Researcher: The target is a putative endonuclease from Bacteroidota.
Target sequence: MKLFYVYIVECSDKSYYTGFTSNLDKRIVEHNVGTHDNAYTLKRRPVILKWTEQFTDLNPAIAVEKQIKGWSHKKKRHL
Starting antibody, heavy then light variable domain: VH: EVQLVESGGGLVQPGGSLRLSCAASGFSVRYYGIHWVRQAPGKGLEWVAEFPAIPSVIYYADSVKGRFTISADTSKNTAYLQMNSLRAEDTAVYYCARIGVTDGPVDTGDILAYWGQGTLVTVSS VL: DIQMTQSPSSLSASVGDRVTITCRASQSIDHYLAWYQQKPGKAPKLLIYSASSLQSGVPSRFSGSRSGTDFTLTISSLQPEDFATYYCQQGDDPPLTFGQGTKVEIK
The binding effects discussed here come from computation, not from measurement. Residues are numbered sequentially along each chain. Does the double mutant heavy Pro105Val with light Pro94Trp impair binding to the target?

Modeller: No, it is predicted to improve binding, so both substitutions carry forward into the current lead. Light Pro94, in CDR-L3, only grazes the target's His78. Trp94 lies against the target's Trp71, Lys75 and His78, probably because its large aromatic surface covers more of them. Heavy Val105, in CDR-H3, makes no steady contact, and neither did the proline. The two changes came together, so the credit can't be divided with certainty.

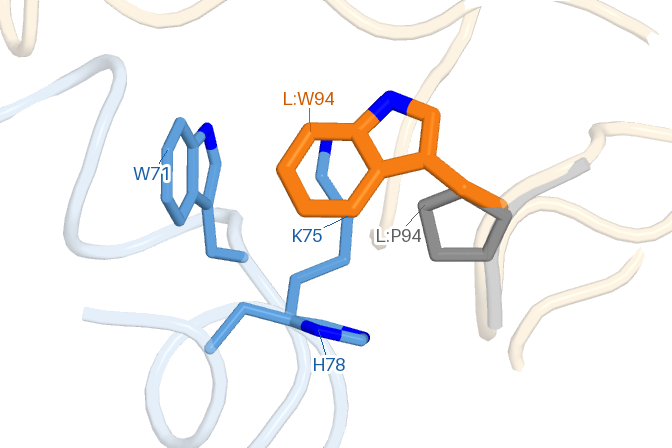
Light Pro94Trp beside the target's Trp71, Lys75 and His78, with the old side chain gray, the new one orange and the target's residues blue. These views use one predicted model apiece and draw its polar contacts as dashes; the text goes by what most predictions agree on, which may be fewer bonds.

Researcher: Next come two neighbours in CDR-H3, heavy Asp107Glu and Thr108Val. Does this mutant have better predicted affinity than the current lead?

Modeller: No, the predicted affinity is about equal, and the lead stays as it was. Asp107 sits lightly near the target's Lys69, Gly70 and Trp71, while the longer Glu107 hydrogen-bonds to His73. Val108 gains a backbone-to-backbone hydrogen bond with Gly70, which Thr108 only brushes. These new contacts don't translate into a predicted gain.

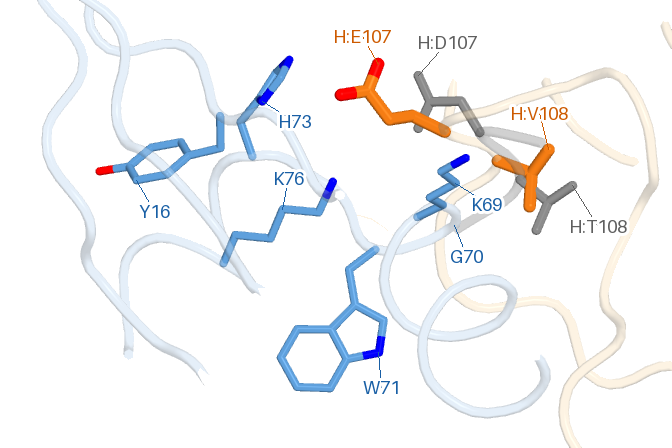
Heavy Asp107Glu and Thr108Val near the target's Tyr16, Lys69, Gly70, Trp71, His73 and Lys76.

Researcher: Explain how heavy Thr102Asp plus heavy Asp107Glu, both in CDR-H3, changes binding.

Modeller: It is predicted to erode binding, so neither is kept. Glu107 forms a salt bridge with the target's Lys76, yet Asp102 finds no steady partner, just like Thr102. Elsewhere, heavy Pro52 lets go of Trp71, and heavy Ile54 trades Glu53 and Phe55 for Ile68 and Leu79. One new salt bridge apparently doesn't repay that rearrangement.

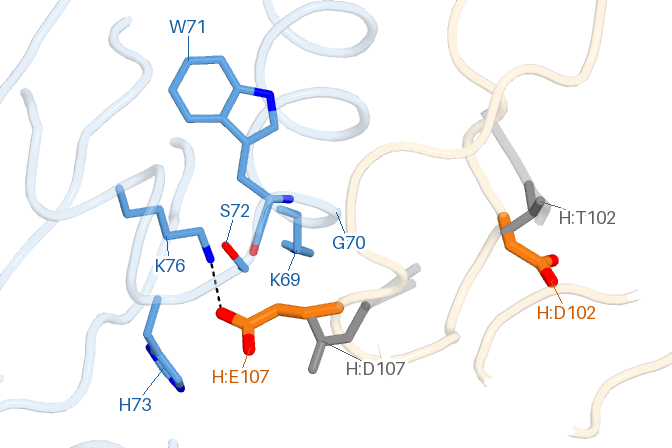
Heavy Asp107Glu and Thr102Asp near the target's Lys69, Gly70, Trp71, Ser72, His73 and Lys76.

Researcher: Does the mutant with heavy Tyr59Arg and light Asp92Asn enhance binding?

Modeller: No, it is predicted to reduce binding, and the lead is unchanged. In CDR-L3, Asp92 has a salt bridge with the target's Lys74 and hydrogen bonds to Ser72. Asn92 keeps only a backbone hydrogen bond to Ser72, likely because it lacks the charge that attracts lysine. In CDR-H2, Arg59 merely skims His78, as Tyr59 does. The light-chain loss looks the more telling, but the two weren't tested apart.

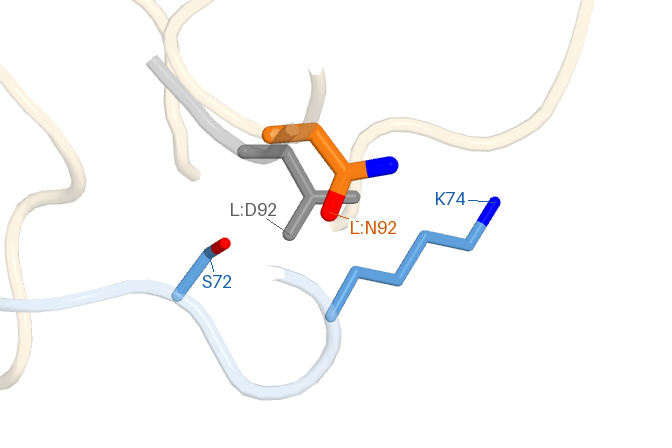
Light Asp92Asn facing the target's Ser72 and Lys74.

Researcher: Does heavy Tyr32Phe with heavy Pro55Tyr impair binding?

Modeller: Yes, binding is predicted to be impaired, so the lead stands. In CDR-H1, Tyr32 touches the target's Ala63 and Gln67; Phe32 keeps only Ala63. In CDR-H2, Pro55 nestles among Trp51, Ile68, Trp71 and Leu79. Tyr55 keeps Trp71 and Leu79 and adds Lys75, but gives up Trp51 and Ile68. The bulkier ring may fit that greasy patch less neatly than the compact proline.

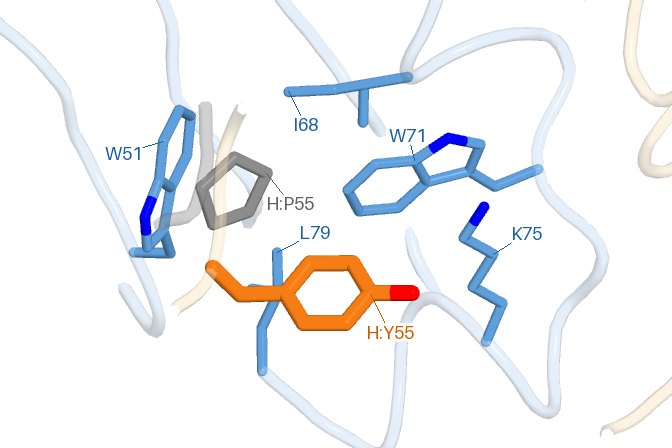
Heavy Pro55Tyr against the target's Trp51, Ile68, Trp71, Lys75 and Leu79.

Researcher: Take heavy Asp107Glu and Thr108Val again, now with heavy Gly109Glu. Is the predicted affinity better than the lead's?

Modeller: No, it is poorer, and nothing is carried forward. Gly109, in CDR-H3, shares a backbone-to-backbone hydrogen bond with the target's Gly70; Glu109 just brushes that residue. Val108 rests on Gly70, but Glu107 has no steady contact, and the salt bridges from heavy Glu50 to Lys75 and heavy Asp103 to Lys66 disappear. Since the other two substitutions alone came out about even, Glu109 is the likely culprit, perhaps because its side chain is too large for the spot.

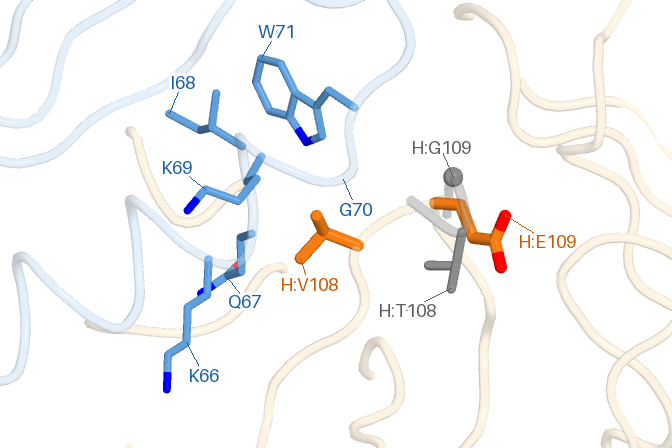
Heavy Thr108Val and Gly109Glu near the target's Lys66, Gln67, Ile68, Lys69, Gly70 and Trp71, with the earlier binder laid onto the new pose.

Researcher: How does heavy Tyr59Gln with heavy Ile99His change binding?

Modeller: It is predicted to weaken it, leaving the lead in place. In CDR-H3, Ile99 lies against the target's Gln67, whereas His99 shifts to Gly70. In CDR-H2, Gln59 loses even Tyr59's faint touch on His78. Heavy Val101 also drops Gln67, and light Asp92 drops a hydrogen bond to Ser72. The smaller, polar Gln59 and the polar His99 may both cost some packing, but the pair can't be separated.

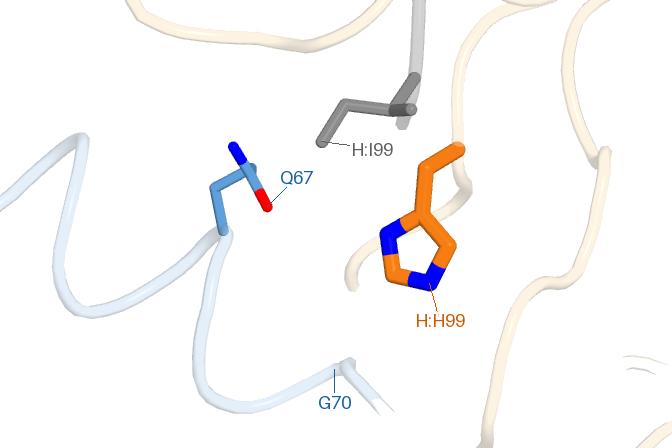
Heavy Ile99His near the target's Gln67 and Gly70.

Researcher: Does heavy Tyr32Phe combined with light Asp93Asn enhance binding?

Modeller: No, the prediction is reduced binding, so the lead holds. Phe32 keeps Tyr32's contacts with the target's Ala63 and Gln67. In CDR-L3, Asn93 still rests on Lys74 but loses Asp93's hydrogen bond to His78. Removing a negative charge beside lysine and histidine is a plausible reason for the drop, though heavy Ile54 also loses Glu53 and Phe55.

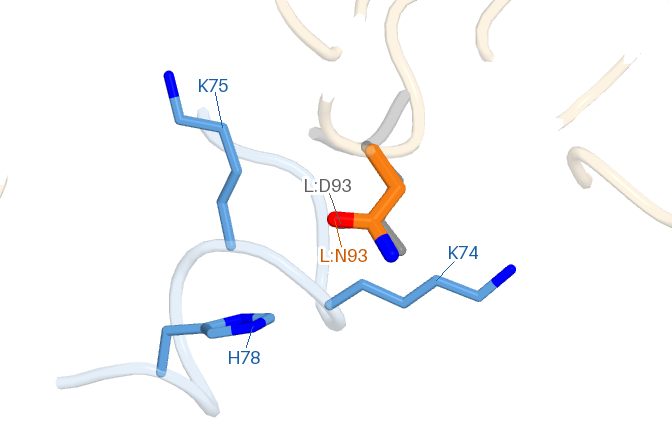
Light Asp93Asn near the target's Lys74, Lys75 and His78.

Researcher: Now heavy Pro52Ser, in CDR-H2, joins heavy Asp107Glu and Thr108Val. Does this triple mutant impair binding?

Modeller: No, it is predicted to improve binding, and all three substitutions enter the current lead. Pro52 lies on the target's Trp71; Ser52 gives that up and only brushes Gln67, while heavy Val57 moves onto Trp71. Glu107 now bonds backbone to backbone with Lys69, rests on His73 and forms a salt bridge with Lys76. Val108 pairs with Gly70 through the backbone. The CDR-H3 pair alone was roughly neutral, so Ser52 seems to tip the balance, possibly because the smaller residue leaves room for neighbours to resettle.

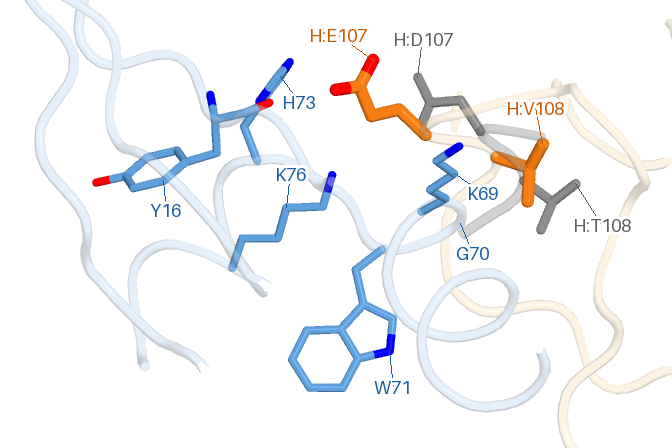
Heavy Asp107Glu and Thr108Val near the target's Tyr16, Lys69, Gly70, Trp71, His73 and Lys76.

Researcher: From that lead, try heavy Ser52Leu, Pro55Tyr and Asp110Phe together. Is the predicted affinity better?

Modeller: No, it is far poorer, and the lead is kept. Leu52 reaches the target's Trp71, and Tyr55 covers Trp51, Val64, Ile68 and Trp71, so greasy contact isn't lacking. But Asp110, in CDR-H3, has a salt bridge with Lys75, and Phe110 barely meets that lysine. Heavy Glu50's salt bridge with Lys75 goes too, as does heavy Gly33's backbone hydrogen bond to Gln67. Lost charge pairing is the likeliest reason, though three changes are mixed here.

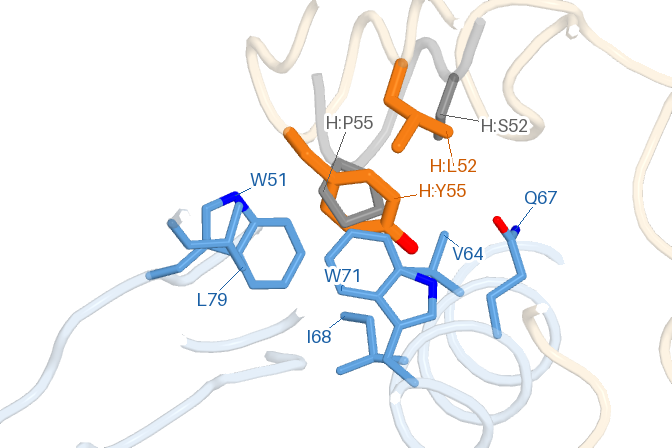
Heavy Pro55Tyr and Ser52Leu near the target's Trp51, Val64, Gln67, Ile68, Trp71 and Leu79.

Researcher: Explain briefly what heavy Val101Pro plus heavy Leu112Phe, both in CDR-H3, does to binding.

Modeller: It is predicted to boost binding, and both join the current lead. Val101 rests on the target's Lys66 and Gln67, yet Pro101 has no steady contact. Residue 112 touches nothing steadily as leucine or phenylalanine. Heavy Tyr32 regains Gln67, but the contacts don't really explain the improvement, nor show which substitution matters.

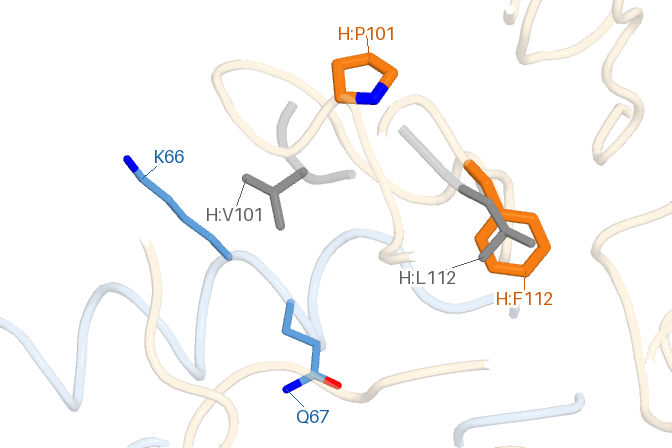
Heavy Val101Pro and Leu112Phe near the target's Lys66 and Gln67.

Researcher: Does the heavy Ser56Arg and Asp110Tyr mutant enhance binding?

Modeller: No, it is predicted to reduce binding greatly, so the lead remains. Tyr110 still covers the target's Lys75 and adds Trp71, but it can't replace Asp110's salt bridge with that lysine, since it carries no comparable negative charge. In CDR-H2, Arg56 skims Leu79 much as Ser56 does. Heavy Ile54 also loses its backbone hydrogen bond to Gln67.

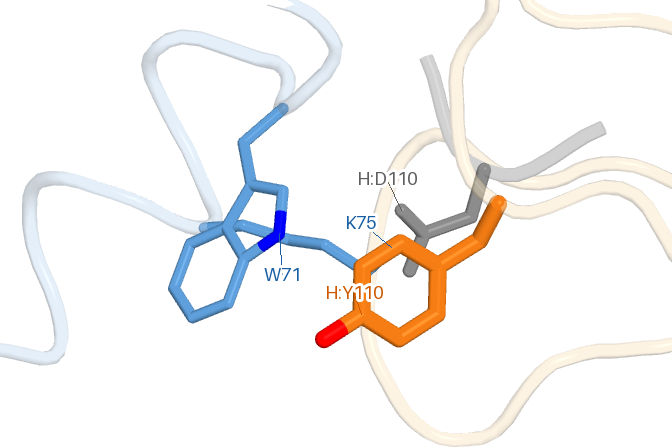
Heavy Asp110Tyr near the target's Trp71 and Lys75.

Researcher: Two CDR-H2 substitutions next, heavy Glu50Pro and Pro55Glu. Do they impair binding?

Modeller: Yes, binding is predicted to be severely impaired, and neither is adopted. The model doesn't settle on a trustworthy placement, so the new contacts can't be read. In the lead, Glu50 has a salt bridge with the target's Lys75, and Pro55 sits among Trp51, Ile68, Trp71 and Leu79. The swap removes a charge where one is useful and puts one into a mostly greasy patch, a likely reason for the failure.

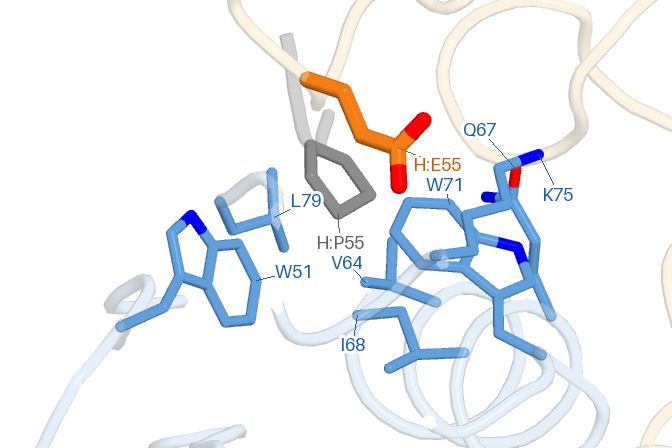
Heavy Pro55Glu, laid onto the earlier design's pose, near the target's Trp51, Val64, Gln67, Ile68, Trp71, Lys75 and Leu79.

Researcher: Does heavy Gly109Lys with light Tyr32Lys give better predicted affinity than the lead?

Modeller: No, poorer affinity is predicted, and the lead stays. Lys109 loses Gly109's backbone pairing with the target's Gly70. In CDR-L1, Lys32 still touches Ser72, as Tyr32 does. Heavy Tyr59 gains His78, but heavy Glu50 loses Lys75, and heavy Gly33 and Ile54 lose their backbone hydrogen bonds to Gln67. Adding two positive charges near a lysine-rich surface probably works against binding.

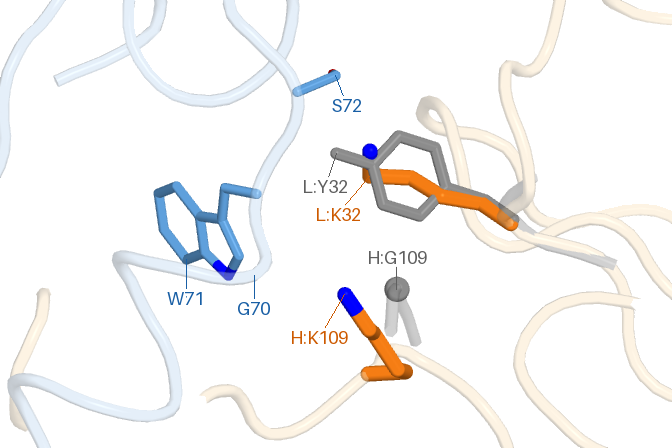
Light Tyr32Lys and heavy Gly109Lys near the target's Gly70, Trp71 and Ser72, with the earlier binder laid onto the new pose.

Researcher: What does heavy Ile54Phe with heavy Thr102Gly do?

Modeller: It is predicted to erode binding, so the lead is unchanged. In CDR-H2, Phe54 keeps Glu53 and the backbone hydrogen bond to Gln67 but loses Val64, perhaps because the flat ring suits that spot less well than isoleucine. In CDR-H3, Gly102 loses Thr102's slight touch on Lys66. Heavy Asp103's salt bridge with Lys66 and heavy Ile99's contact with Gln67 vanish as well.

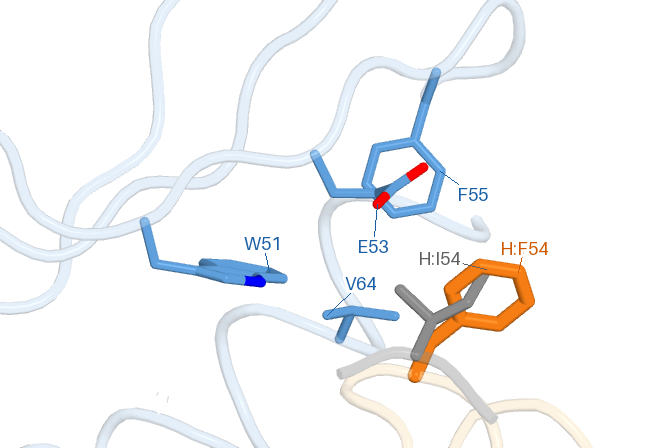
Heavy Ile54Phe near the target's Trp51, Glu53, Phe55 and Val64.

Researcher: Does heavy Gly109Pro with light Tyr32Met enhance binding?

Modeller: No, reduced binding is predicted, and neither is kept. Pro109 rests on the target's Gly70 and Trp71 but loses the backbone hydrogen bond with Gly70. Met32 still touches Ser72. Heavy Glu50's salt bridge with Lys75 and two backbone hydrogen bonds to Gln67, from heavy Gly33 and Ile54, are gone. The added packing apparently doesn't compensate.

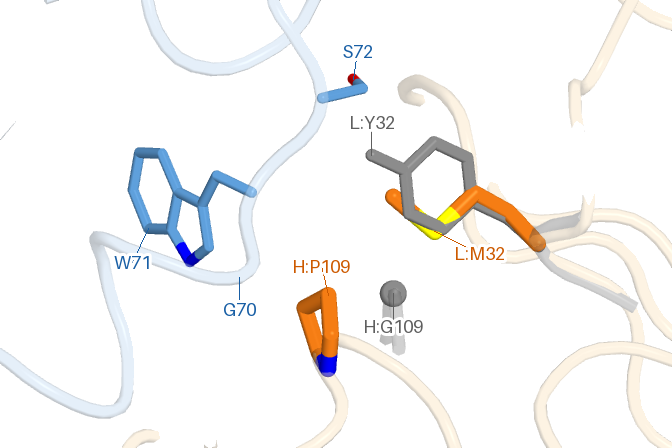
Heavy Gly109Pro and light Tyr32Met near the target's Gly70, Trp71 and Ser72, with the earlier binder laid onto the new pose.

Researcher: Which design finishes as the overall best?

Modeller: The lead set by heavy Val101Pro and Leu112Phe. It also carries heavy Pro52Ser, Pro105Val, Asp107Glu and Thr108Val, and light Pro94Trp. It is predicted to bind far better than the starting antibody.
Final antibody, heavy then light variable domain: VH: EVQLVESGGGLVQPGGSLRLSCAASGFSVRYYGIHWVRQAPGKGLEWVAEFSAIPSVIYYADSVKGRFTISADTSKNTAYLQMNSLRAEDTAVYYCARIGPTDGVVEVGDIFAYWGQGTLVTVSS VL: DIQMTQSPSSLSASVGDRVTITCRASQSIDHYLAWYQQKPGKAPKLLIYSASSLQSGVPSRFSGSRSGTDFTLTISSLQPEDFATYYCQQGDDWPLTFGQGTKVEIK

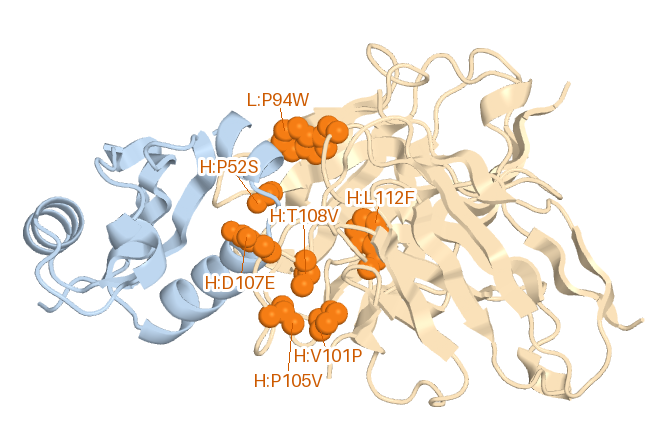
The whole final complex, with the target pale blue, the binder pale orange and the side chains that differ from the start shown as orange spheres.

Researcher: What does this target want from a binder?

Modeller: The predictions favor negative charge against its lysines. Heavy Asp110 and Glu50 face Lys75, heavy Asp103 faces Lys66, and light Asp92 faces Lys74, with light Asp93 beside it. Both aromatic replacements of Asp110 belong to mutants with large predicted losses, and the asparagines at light 92 and 93 also appear in weaker ones, always alongside other changes.

Heavy 109 is best left as glycine, paired with the target's Gly70: glutamate, lysine and proline all accompany losses, and the glutamate case is the clearest. Heavy 55 favors a compact, greasy proline among Trp51, Ile68, Trp71 and Leu79; tyrosine and glutamate there both come with losses. Isoleucine looks preferable to phenylalanine at heavy 54, and to histidine at heavy 99, though neither was isolated.

A broad aromatic at light 94 seems welcome beside Lys75 and His78. Small serine at heavy 52 appears to help alongside Glu107 and Val108, which alone are about neutral. The benefit of Pro101 and Phe112 remains unexplained. Above all, avoid trading acids for neutral side chains near the lysines, adding positive charge there, or crowding heavy Gly109.